Biochemist: The target is a bacterial DUF2442 domain-containing protein: MYWDVKSVKPLPDFRIYVEIEDGRKGIFDLNPFLDHGVFRELRDVHYFNRVGILFGAITWPNEQDIAPETLLSGMTPVESTASNRVGNGF

The starting nanobody is: DVQLVESGGGLVQPGGSLRLSCAASGFTSSIRYMGWFRQAPGKEREFIGGIRLSDSRLYYAVSVKGRFTISRDNSKNTLYLQMNSLRPEDTAVYYCAAIIRLDGGVNLRSAYWGQGTLVTVSS

Structural biologist: Every structure and every change in binding here is a prediction, not a measurement.

Biochemist: Numbering straight along each chain, does the binder mutant with R52F, R101F, G104W and L108K weaken or strengthen the association?

Structural biologist: It is predicted to weaken it. Binder R52, in CDR2, gives up a salt bridge to target D4. In CDR3, L108 originally rests against target L54, while R101 and G104 only graze the target. The mutant has no reliable pose, and no single swap can be blamed.

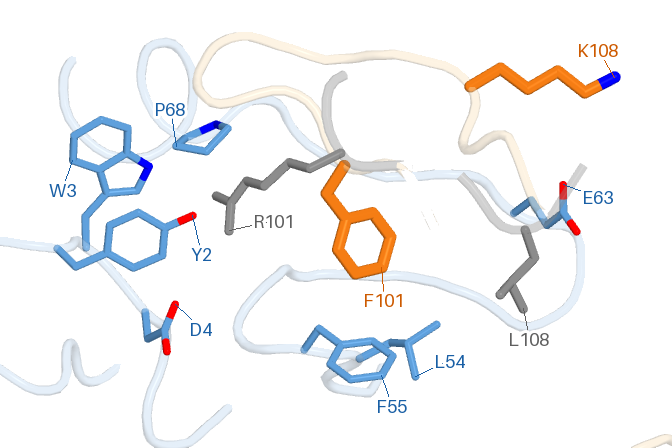
R101F and L108K on the earlier pose near target W3, L54 and P68, with old side chains gray, new ones orange and target residues blue. In every panel, a dashed line is a polar contact in that particular model; a bond that most other predictions lack is treated as absent in the text.

Biochemist: Is Y59L expected to enhance or reduce affinity?

Structural biologist: It is expected to reduce it. This CDR2 tyrosine hydrogen-bonds to target D4 and lies against target F55. Leucine has neither the hydroxyl nor the ring, which probably matters, though the mutant's placement is uncertain.

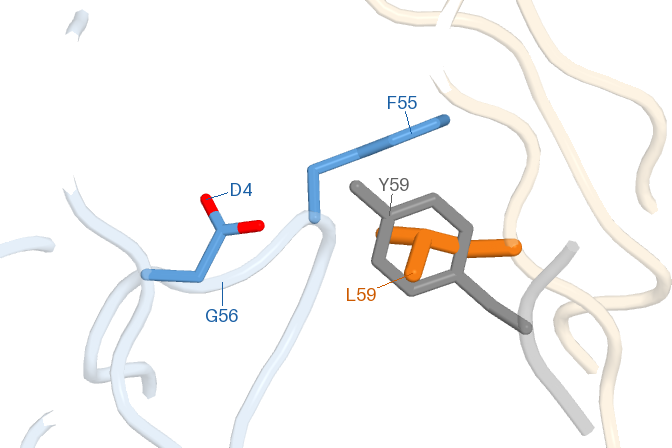
Y59L beside target D4, F55 and G56.

Biochemist: True or false: M34E, G35Y, I51P and R52K together would boost affinity.

Structural biologist: False; predicted affinity goes down. Binder M34, G35 and I51 sit at the edge of target F55, and R52 pairs with target D4. Lysine keeps the charge, but glutamate and proline at normally inward-facing positions could disturb the nanobody's fold. Without a dependable structure, that remains a guess.

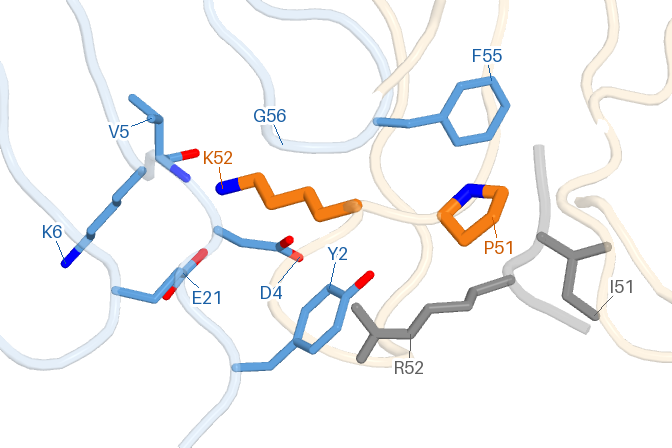
R52K and I51P on the earlier pose, near target D4, E21 and F55.

Biochemist: What would you expect G35D to do to binding, if anything?

Structural biologist: Probably weaken it. This CDR1 glycine just brushes target F55. The mutant cannot be placed with confidence, but I suspect aspartate adds unwelcome bulk and charge beside that nonpolar ring.

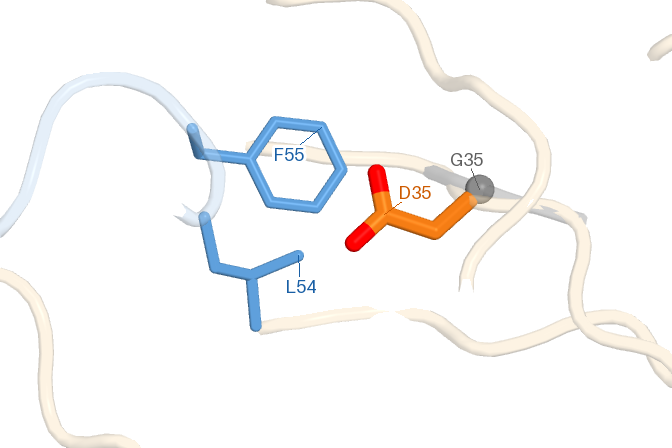
G35D on the earlier pose, beside target L54 and F55.

Biochemist: Classify Y33R: enhancing, neutral or detrimental?

Structural biologist: Detrimental, by prediction. Binder Y33, also in CDR1, presses against target F55. A flexible, charged arginine is probably a poorer partner for that ring, although its own contacts are unresolved.

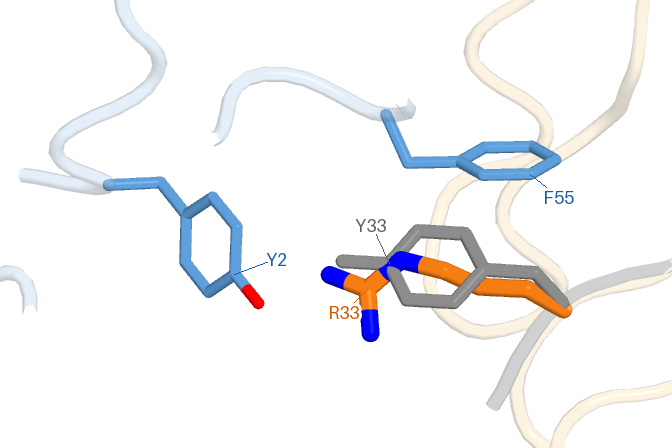
Y33R on the earlier pose, near target Y2 and F55.

Biochemist: Does G50Q weaken or strengthen the association?

Structural biologist: It weakens the modelled association. Binder G50, in CDR2, lies just within reach of target F55. No trustworthy pose emerges, but glutamine may occupy space that the ring needs.

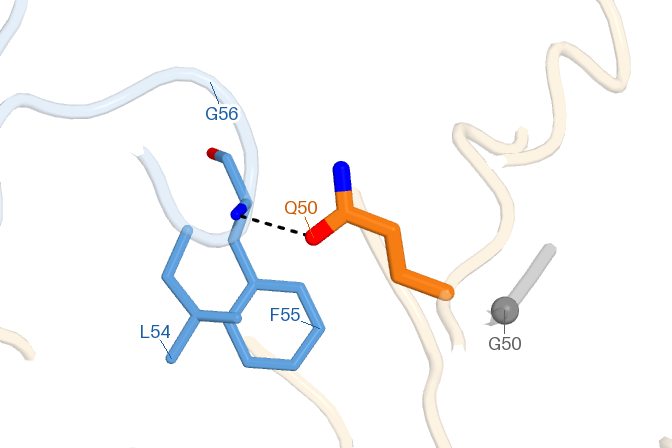
G50Q beside target L54, F55 and G56.

Biochemist: Is G35Y alone expected to enhance or reduce affinity?

Structural biologist: Expected to reduce it. Glycine's glancing contact with target F55 gives way to an uncertain arrangement. Since both aspartate and tyrosine fare worse here, lack of room seems a likelier explanation than charge alone.

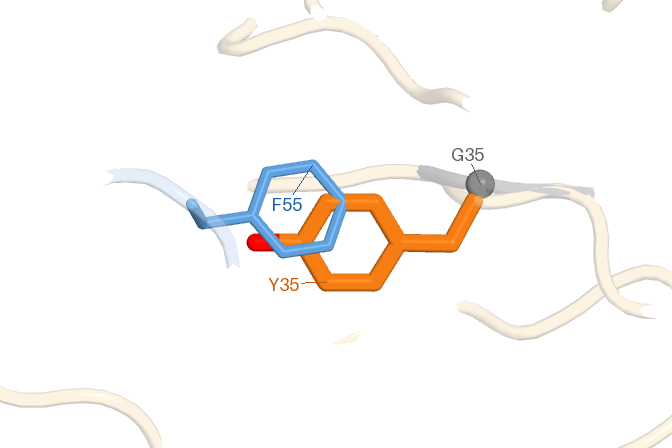
G35Y on the earlier pose, next to target F55.

Biochemist: True or false: R52W, R57N, D103W and G104D would boost affinity.

Structural biologist: False; computed affinity falls. Binder R52 and R57 form salt bridges with target D4, and R57 also with target E21. Binder D103 has no stable contact, and G104 skims target D65 to A67. Removing positive charge opposite an acidic patch is a plausible cause, but the swaps are not separated and the new pose is unreliable.

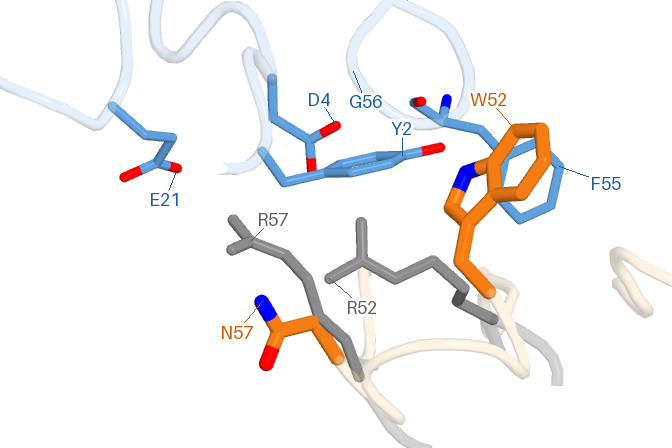
R52W and R57N on the earlier pose, near target D4 and E21.

Biochemist: What would you expect from G104S, G105S, V106G and R109L?

Structural biologist: Probably weaker binding. Binder V106 loses the side chain that meets target L54 and F55, and R109 loses the charge that pairs with target E63. The serines replace lightly contacting glycines and might restrict how CDR3 bends. With no clear pose, any of these could be responsible.

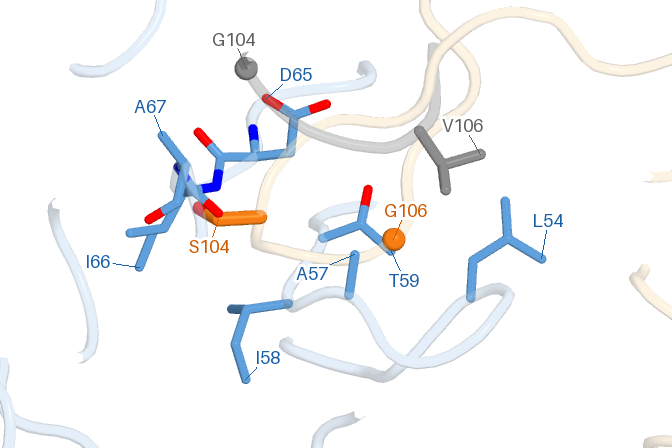
G104S and V106G on the earlier pose, near target L54, D65, I66 and A67.

Biochemist: How would you classify A111V: enhancing, neutral or detrimental?

Structural biologist: About neutral in the prediction. This CDR3 alanine has no lasting contact, and valine only just reaches target E63. Elsewhere, binder G105 and N107 gain backbone hydrogen bonds to target A67 and D65, respectively, and binder V106 meets target I66. Those contacts bring no clear benefit, so the starting sequence remains the working design.

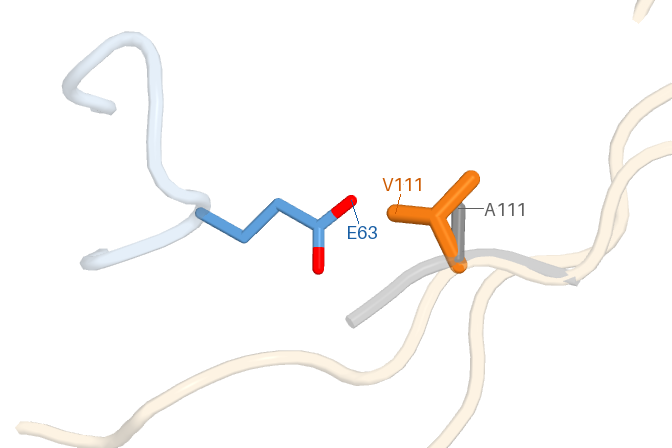
A111V near target E63, with the old binder laid onto the new pose.

Biochemist: Does I99L weaken or strengthen the association?

Structural biologist: It is predicted to strengthen it, and this mutant becomes the working design. Both side chains pack against target F55 from CDR3, so leucine's different branching may simply fit better. Binder G105 and N107 gain backbone bonds to target A67 and D65, and binder V106 settles against target I66. A111V produces those same contacts without a gain, so they cannot be the whole explanation.

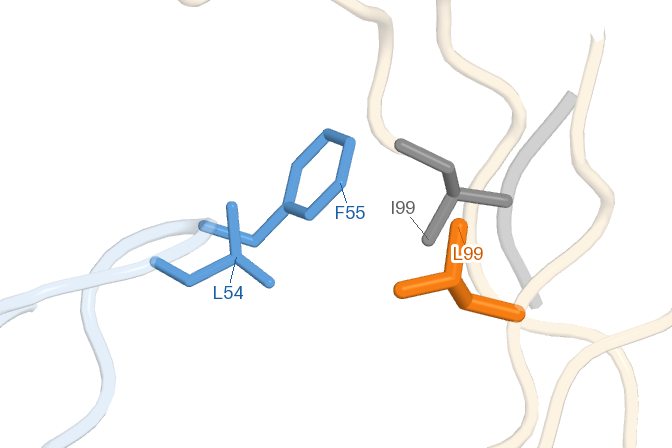
I99L beside target L54 and F55.

Biochemist: Is the combination of R101G, L102I, V106G and R109L expected to enhance or reduce affinity?

Structural biologist: Expected to reduce it greatly. CDR3 is closely engaged in the working design: R101 lies against target A57 and P68 and forms a salt bridge with D65, while binder V106 nestles among target F33, F39 and I66. Binder R109 contacts target L54, T59 and E63, and binder L102 grazes target A67. The glycines would strip away packing and loosen the loop, a likely cause, though no swap is isolated and no credible pose remains.

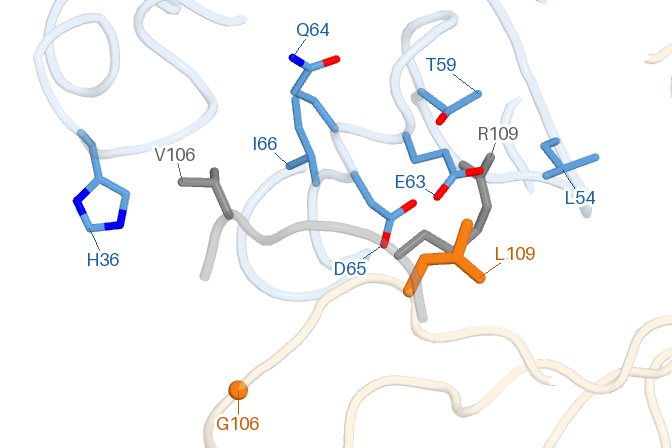
V106G and R109L on the earlier pose, near target L54, T59, E63 and I66.

Biochemist: True or false: N107S would boost affinity.

Structural biologist: False; modelled affinity drops. Binder N107 pairs backbone to backbone with target D65, whereas serine hydrogen-bonds to target E63 in a shifted pose. The backbones of binder L108 and R109 gain bonds to E63 too, and binder V106 meets target F55. However, binder R101 loses its salt bridge to target D65 and its packing with P68, and framework F37 parts from target L54. The losses apparently outweigh the gains.

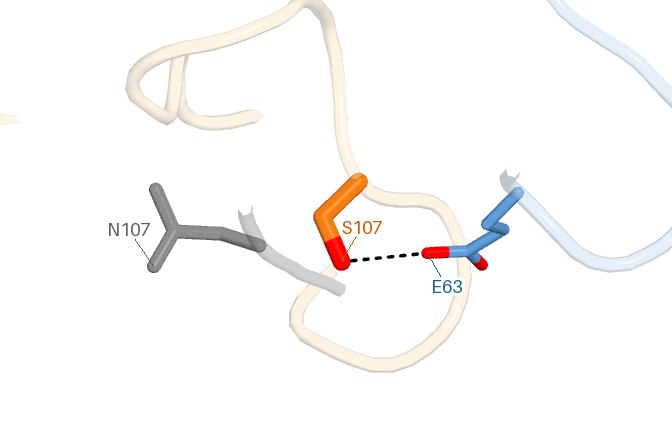
N107S near target E63, with the old binder laid onto the new pose.

Biochemist: What would you expect L108K alone to do?

Structural biologist: Probably strengthen binding, so it joins the working design. Lysine keeps leucine's packing against target V38 and E63, and its positive charge may suit this acidic neighbourhood. Binder R109 also gains packing and a salt bridge with target D65, and the backbone of binder V106 bonds to target H36. The same swap appears in the unfavorable first mutant, but with other swaps and a differently seated CDR3.

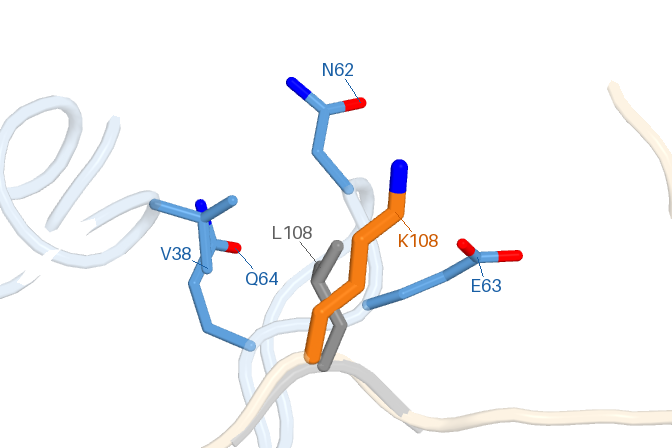
L108K beside target V38, N62, E63 and Q64.

Biochemist: Classify D103E, V106L, R109L and A111I together: enhancing, neutral or detrimental?

Structural biologist: Enhancing, as computed, and all four enter the working design. Binder E103 hydrogen-bonds to target Y2, where aspartate only brushed target A67 and E69. Binder L106 keeps valine's contacts with target F33, F39 and I66, gives up H36 and reaches F28, perhaps filling that hydrophobic pocket better. Binder I111 rests on target E63, where alanine had no steady partner.

Binder L109 retains the backbone bond to target E63 and packing against D65, but sheds arginine's other contacts, including the salt bridge. Binder R101 shifts its packing from target P68 to D65. The credit belongs to the group, and R109L, also present in two unfavorable mutants, may be helpful or merely tolerated.

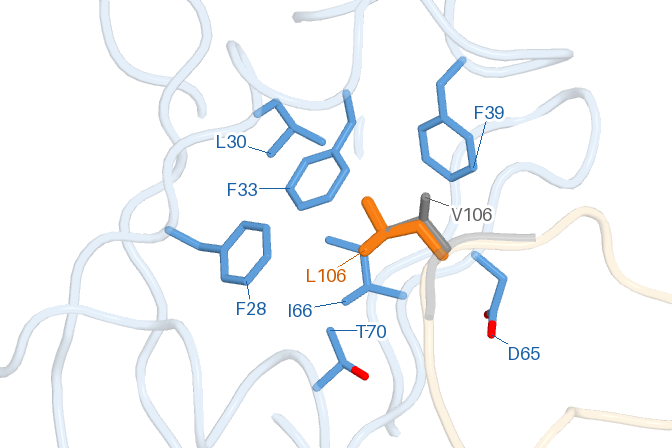
V106L among target F28, F33, F39 and I66.

Biochemist: Does I111N weaken or strengthen the association?

Structural biologist: It weakens the predicted association, so isoleucine stays. Asparagine hydrogen-bonds to target E63 instead of packing against it, and binder L106 loses touch with target F28. Nonpolar packing here seems worth more than the hydrogen bond, perhaps because it helps hold the loop in place.

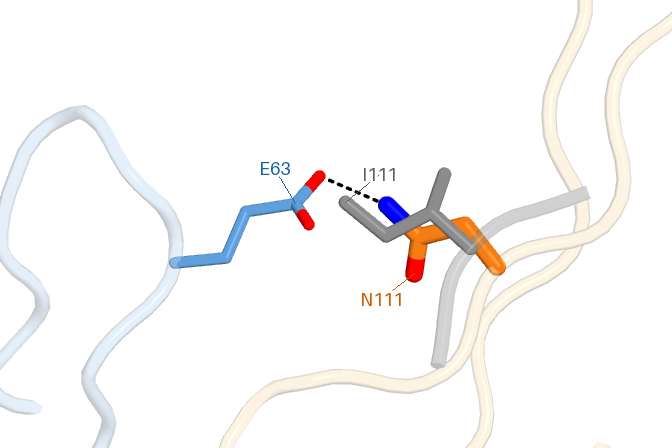
I111N beside target E63.

Biochemist: Which design comes out best overall?

Structural biologist: The one carrying I99L, D103E, V106L, L108K, R109L and A111I. It has a confidently modelled interface and is predicted to be far better than the start: DVQLVESGGGLVQPGGSLRLSCAASGFTSSIRYMGWFRQAPGKEREFIGGIRLSDSRLYYAVSVKGRFTISRDNSKNTLYLQMNSLRPEDTAVYYCAALIRLEGGLNKLSIYWGQGTLVTVSS

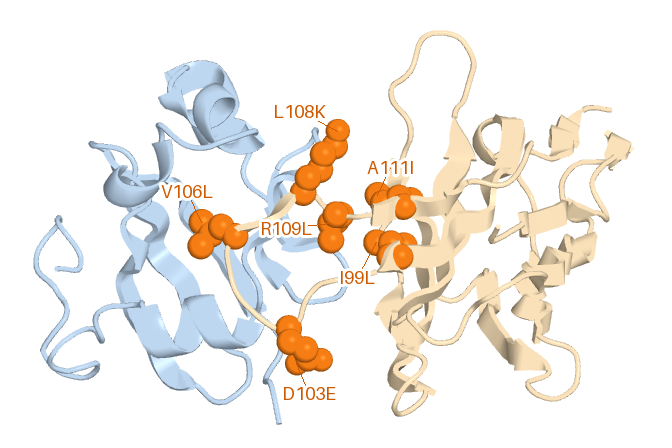
The whole final complex, with the target pale blue, the binder pale orange and side chains that differ from the start as orange spheres.

Biochemist: What does this target want from a binder?

Structural biologist: The predictions favor aromatic and aliphatic side chains around target L54 and F55, supplied by binder Y33, F37, F47, Y59 and L99, with glycines at 35 and 50 apparently leaving room. They also favor complementary charges: binder R52 and R57 at the target's D4 and E21 patch, and binder R101 at target D65. Binder E44 pairs with target R50, though no mutant tests it.

In CDR3, the favored arrangement pairs the backbone of binder 105, 107 and 109 with target A67, D65 and E63. It puts leucine at 106 into the pocket of target F28, F33, F39 and I66, lysine at 108 and isoleucine at 111 against target E63, and glutamate at 103 beside target Y2.

The predictions argue against bulk at binder 35 or 50, losing the tyrosines at 33 or 59, serine at 107 and asparagine at 111. On the weaker evidence of combined swaps, they also disfavor removing the CDR2 arginines or cutting 101 and 106 back to glycine.